# Nanobody substitutions at a site on a PemK/MazF family toxin

A tryptophan, with its broad indole ring, is the most distinctive residue of the site examined here. The target is a type II toxin-antitoxin system PemK/MazF family toxin from a Verrucomicrobiota bacterium, and the binder is a 113-residue nanobody. All structures and binding effects described here are inferred by computation, not observed in experiments.

Target sequence: MTVRQWDIWKTRPAGIQKEHWFVILSGAERLQSSSHVQINGLACFTLRGMPRSTDVRLDAADGFPAPTVCQCDLVYFLEKSQLHSHLGMVSYKRQQAIKRALIQLFRLVPG

Starting nanobody: QVQLQESGGGLVQPGGSLRLSCAASGTLFSNSVLGWYRQAPGKERELVASINAGGYTFYAESVEGRFTISRDNVKNTLYLQMNSLKPEDTAMYYCRDEIRDSWGQGTQVTVSS

Computed backbone of the complex, before any changes:
Amino acid sequence: MTVRQWDIWKTRPAGIQKEHWFVILSGAERLQSSSHVQINGLACFTLRGMPRSTDVRLDAADGFPAPTVCQCDLVYFLEKSQLHSHLGMVSYKRQQAIKRALIQLFRLVPG
Amino acid sequence: QVQLQESGGGLVQPGGSLRLSCAASGTLFSNSVLGWYRQAPGKERELVASINAGGYTFYAESVEGRFTISRDNVKNTLYLQMNSLKPEDTAMYYCRDEIRDSWGQGTQVTVSS
């Protein structure tokens, strides 16, 4: 199976009891490597209340039929072999929002 | 609110074929990710196959090449064509809407050796 950056896949990471949808963050070199089985992703949850300022909303343009949040403050280790049920891909607008949230959360501005 | 109903299970000899159907009532087949799961006695329920709104499919390794998932968005029906059946395919089969976490009640498939 082919896994692309910004794809949305379902999986259950180690230590988590329920499956969730994940936005794939890893770039092409990691994803295409036959020797690397672990990749990075962000968990998505149904929007059920007030989102935090660093949560990014996802919707039908991203493949979700109902309002959803991508929580950017915790990056998960995922296993490529355990991904299933591809939903779609995050829209360009929401990719940019996720990038900005990650820069803010992890203080990624040099200097 | 999606209600799912499976049909098409039964008793079949090894090497045989069955076609499972899952009828959905309600509005949402065309925008959802749909899956077939199975549960054998004494085992955990496992994903067999899934298909997204764009038609992209996923198969468990144990069934790849033998099973084919498909959907008919006009009839709101999900299908699983099962060929070259083996005794280890014996299980209760369930359809699932992966977005809404809705399950059907199941249809029994028994492959007798």

Residues are numbered sequentially along each chain, without an antibody numbering scheme. Each mutant is compared with the parent sequence, meaning the best design up to that point. The starting nanobody has no reliably modelled binding pose.

## F58E

F58E, in CDR2, is computed to be strongly favorable. A defined complex emerges, with the new glutamate lying against target Trp9. Because the start lacks a reliable pose, the contacts cannot show why exchanging an aromatic ring for a flexible acidic side chain helps. This mutant becomes the parent sequence.

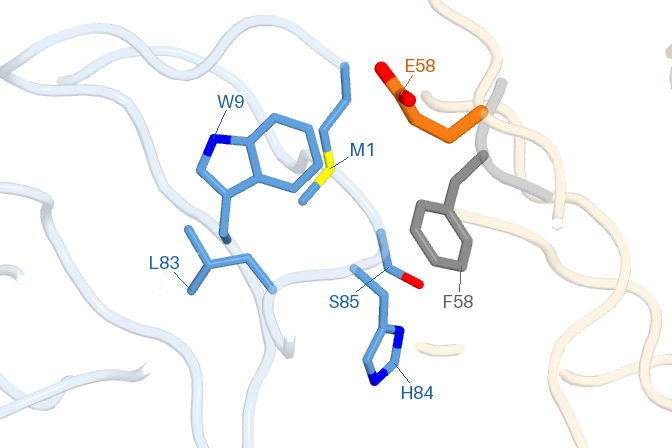
F58E, with the old side chain in gray, the new one in orange, and target residues including Trp9, His84 and Ser85 in blue. In every panel, a dashed line is a polar contact in that particular model; the text counts only contacts that most of the models share.

## S50V

With S50V in CDR2, computed binding goes down sharply. The parent's serine only grazes target Ser85, yet the valine mutant has no dependable pose. So slight a contact does not explain the loss.

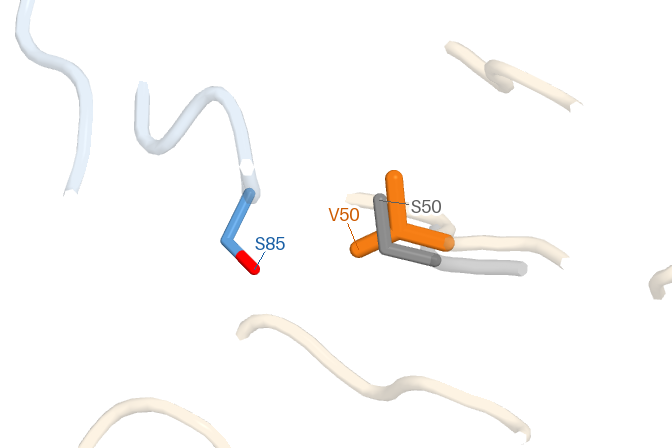
S50V beside target Ser85.

## V33A

V33A, in CDR1, is expected to reduce affinity greatly. The valine rests against target Trp21, Ser85 and Leu87, whereas the alanine mutant cannot be placed with confidence. Removing the branched methyl groups probably leaves this largely hydrophobic patch underfilled.

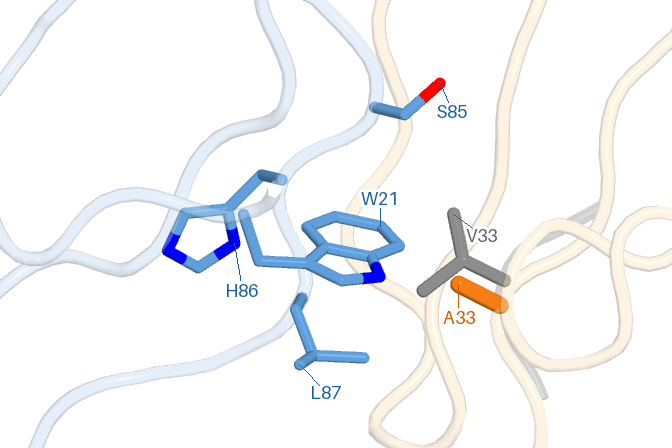
V33A with target Trp21, Ser85, His86 and Leu87.

## N52A

The CDR2 substitution N52A is computed to be highly unfavorable. The asparagine hydrogen-bonds to both the backbone and the side chain of target His86. Alanine has no amide to do this, which plausibly explains why the pose is no longer well defined.

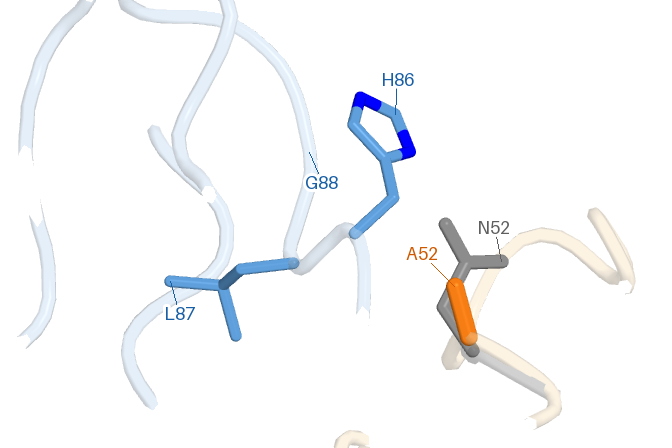
N52A laid onto the parent's pose, near target His86, Leu87 and Gly88.

## E98K

Computed binding goes down steeply with E98K in CDR3. The glutamate forms a salt bridge and a backbone hydrogen bond with target Lys10, hydrogen-bonds to Ser85, and packs against Trp21 and Ser85. The lysine mutant has no reliable pose. Reversing the charge could relieve repulsion from nearby target Glu19, but losing the attraction to Lys10 apparently matters more.

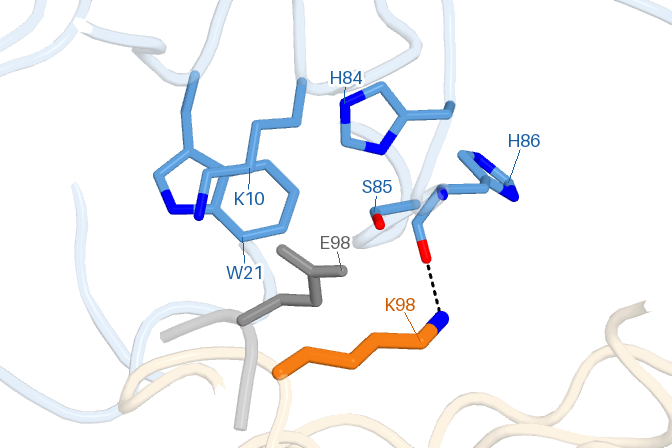
E98K with target Lys10, Trp21 and Ser85.

## N31I+E58Y

N31I+E58Y, spanning CDR1 and CDR2, is expected to reduce affinity substantially. In the parent, Asn31 brushes target Pro65 and Glu58 lies against target Trp9; the mutant yields no convincing complex. Restoring an aromatic ring at position 58 echoes the starting design, although the isoleucine may also contribute.

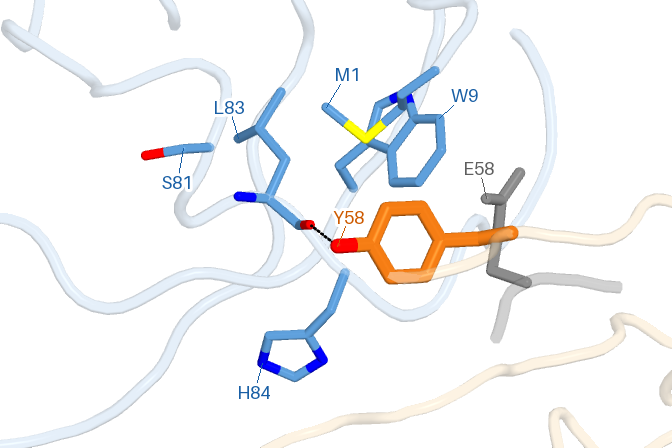
The E58Y substitution with target Trp9, Leu83 and His84.

## N31K

N31K, in CDR1, is expected to enhance affinity. Like the asparagine, the lysine makes only marginal contact with target Pro65. Elsewhere, binder Asp101 comes close to the like-charged target Glu19. Neither contact accounts for the improvement. N31K joins F58E in the parent sequence.

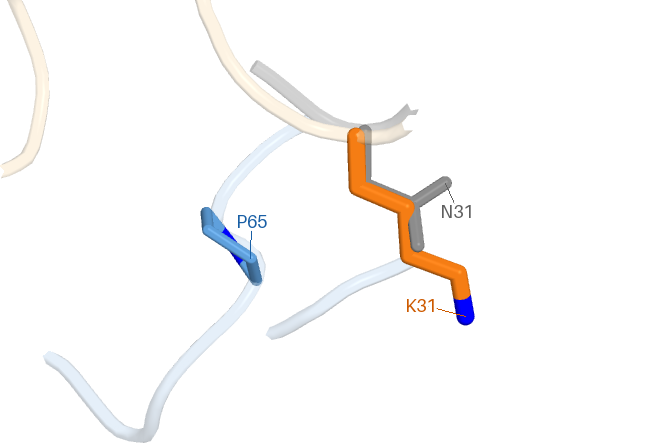
N31K beside target Pro65.

## S50V+Y56D

The CDR2 pair S50V+Y56D leaves computed binding about unchanged. Val50 packs against target Ser85 more fully than serine does. Asp56, however, gives up the tyrosine's packing on target Trp9 and His86, keeping only a light touch on His86. Binder Ile99 gains contact with target Leu87, while binder Glu98 loses its hydrogen bond to Ser85. These gains and losses may cancel, and the parent is retained.

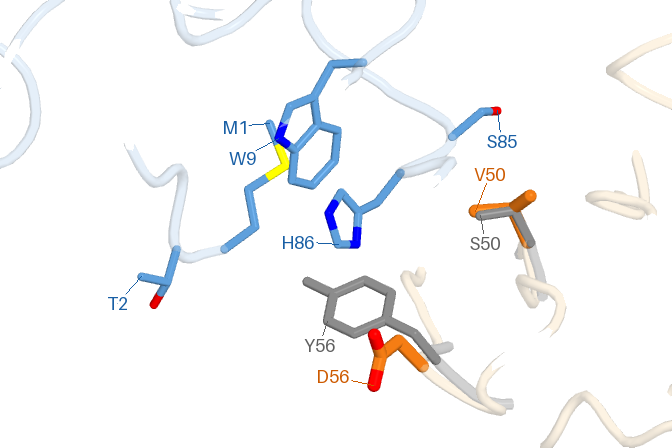
S50V+Y56D with target Trp9, Ser85 and His86.

## R96N+R100Y

In CDR3, R96N+R100Y is computed to be very unfavorable. Arg96 forms a salt bridge with target Glu19, despite lying near the positive Lys10, while Arg100 has no persistent target contact. The mutant has no trustworthy pose. Loss of the salt bridge is a likely cause, but this pair cannot separate the two substitutions.

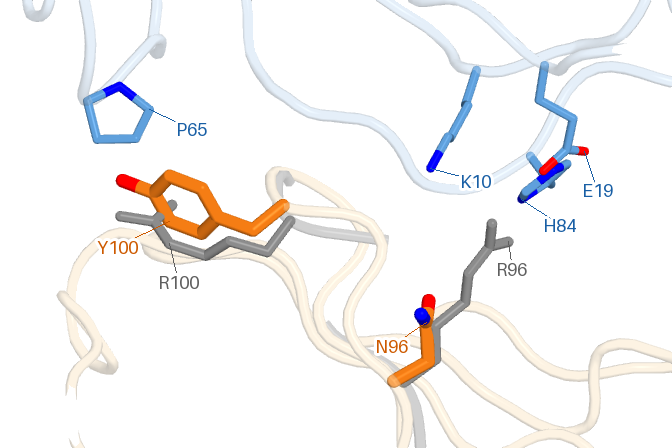
R96N+R100Y with target Lys10, Glu19 and Pro65.

## R96E

R96E, in CDR3, is expected to reduce affinity markedly. The arginine's salt bridge to target Glu19 is no longer possible, and no clear pose remains. Although a glutamate might in principle pair with target Lys10, the result suggests that this position needs a positive charge facing Glu19.

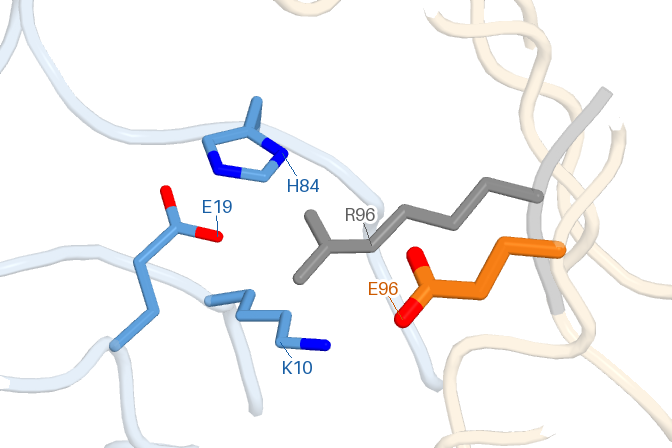
R96E with target Lys10, Glu19 and His84.

## V33L

With V33L in CDR1, computed binding goes down by a wide margin. Leucine keeps the hydrophobic character of the valine that packs on target Trp21, Ser85 and Leu87, yet the complex becomes uncertain. Taken with the alanine mutant, this implies a close fit in which size and branching matter.

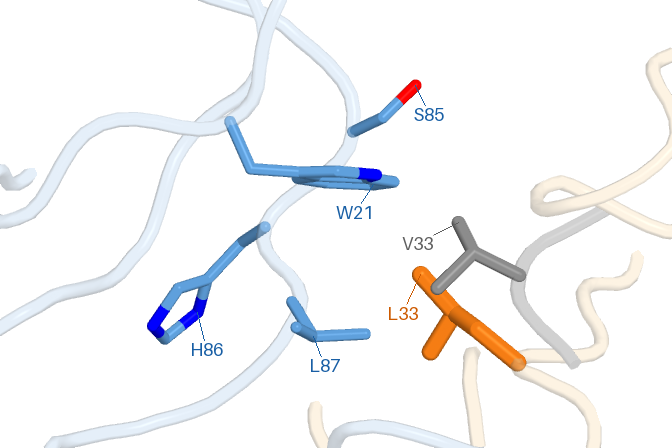
V33L with target Trp21, Ser85, His86 and Leu87.

## S50V

On the parent carrying Lys31, the CDR2 substitution S50V is computed to be roughly neutral. Valine turns a glancing contact with target Ser85 into packing, while binder Glu98 loses its packing on target Lys10 and its hydrogen bond to Ser85. The parent is kept. The contrast with the earlier S50V mutant indicates that the effect depends on the surrounding sequence. It also suggests that Y56D had little net effect when paired with this valine.

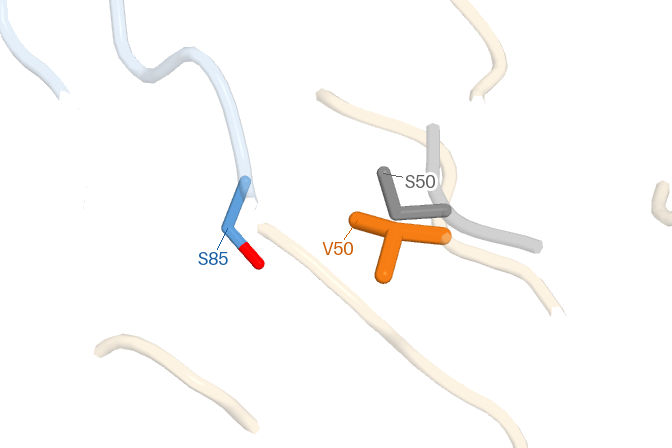
S50V next to target Ser85.

## Y56F+R96K

Computed binding goes up with Y56F+R96K, in CDR2 and CDR3. Phe56 preserves the tyrosine's packing on target Trp9 and His86, so the hydroxyl appears dispensable. Lys96 preserves the salt bridge to target Glu19 and remains near Lys10. The unchanged contacts do not explain the gain, and neither substitution can be credited alone. Both enter the parent sequence.

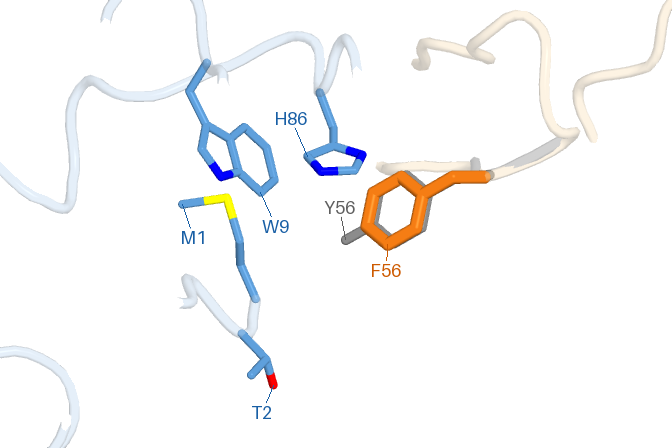
The Y56F substitution with target Trp9 and His86.

## S50T+E98L

S50T+E98L, in CDR2 and CDR3, is computed to be strongly unfavorable. Thr50 packs on target Ser85, which the serine only skims. Leu98 packs against target Lys10 and Trp21 and makes backbone hydrogen bonds with them, but lacks the glutamate's salt bridge to Lys10 and its contact with Ser85.

Elsewhere, binder Lys96 loses its salt bridge to Glu19 and binder Val33 leaves Ser85, while binder Glu58 gains packing on Trp9. The added packing seems a poor exchange for the charge pairs, though the threonine's share is unresolved.

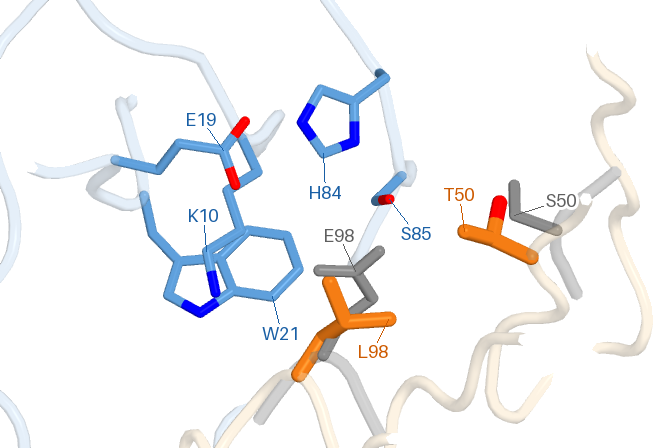
S50T+E98L with target Lys10, Glu19, Trp21 and Ser85.

## N52F

The CDR2 substitution N52F is expected to reduce affinity severely. Phenylalanine cannot reproduce the asparagine's hydrogen bonds to target His86, and the mutant has no credible pose. A large nonpolar side chain thus fares like a small one, pointing to a need for polar contacts here.

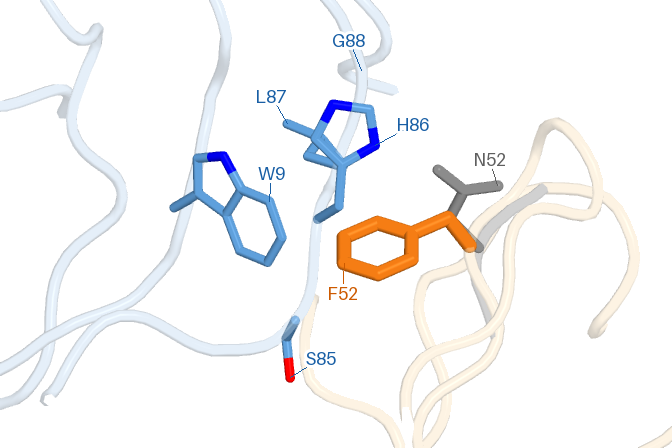
N52F laid onto the parent's pose, near target Ser85, His86 and Leu87.

## V33M

Computed binding goes down sharply with V33M in CDR1. The valine's packing against target Trp21, Ser85 and Leu87 gives way to an undefined complex. Methionine is flexible, but like leucine it is longer than valine and lacks its branch near the backbone, so it probably fits the space poorly.

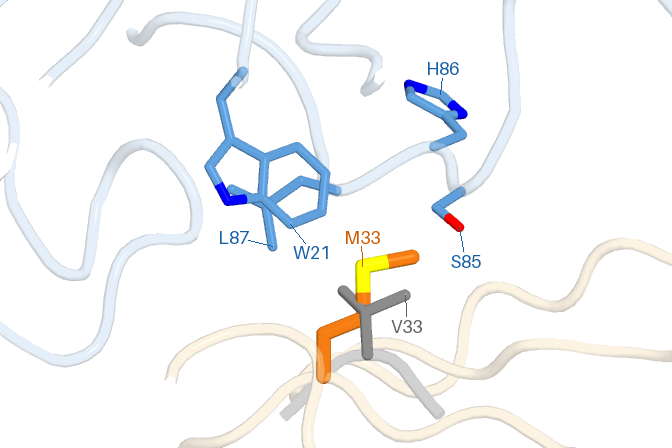
V33M with target Trp21, Ser85, His86 and Leu87.

## The final design

The best design overall carries N31K+Y56F+F58E+R96K. Its computed binding is far above that of the start, and its interface is modelled with moderate confidence.

Final nanobody: QVQLQESGGGLVQPGGSLRLSCAASGTLFSKSVLGWYRQAPGKERELVASINAGGFTEYAESVEGRFTISRDNVKNTLYLQMNSLKPEDTAMYYCKDEIRDSWGQGTQVTVSS

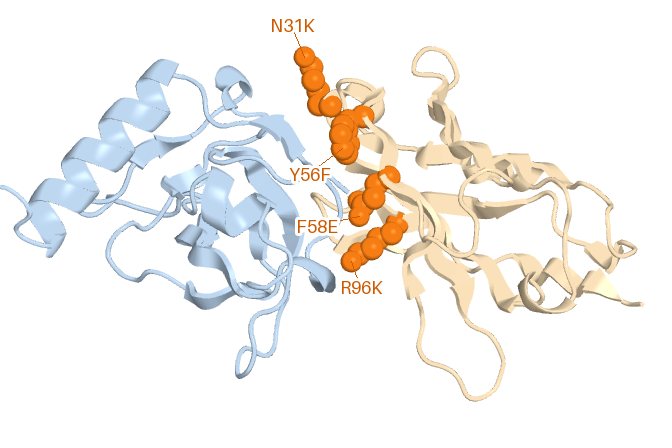
The final complex, with the target in pale blue, the binder in pale orange, and side chains that differ from the start as orange spheres.

## What the predictions favor at this site

The predictions favor a compact, branched hydrophobic residue at binder position 33, against target Trp21, Ser85 and Leu87; valine is the only one tested that suits it. Binder Ile99 adds packing on target Trp21 and Pro65.

Along the target's His84 to His86 loop, they favor asparagine at binder position 52 for hydrogen bonding to His86. Glutamate is preferred at position 58, where in the final model it packs on His84 and hydrogen-bonds to the Ser85 backbone. Framework Leu47 also rests on His84. Phenylalanine at position 56 covers target Trp9 and His86, although a ring there does not appear essential.

The target's Lys10 and Glu19 call for complementary charges: glutamate at binder position 98 for Lys10, and lysine or arginine at position 96 for Glu19. Binder Asp101 also pairs with Lys10 in the final model. Lysine is favored at position 31 for reasons its contacts do not reveal.

The predictions argue against shrinking or lengthening Val33, making position 52 nonpolar, placing an aromatic ring at 58, and reversing the charge at 96 or 98. Mutants that neutralize either charge also fare poorly, though each carries a second substitution. Extra bulk at position 50 brings no computed benefit.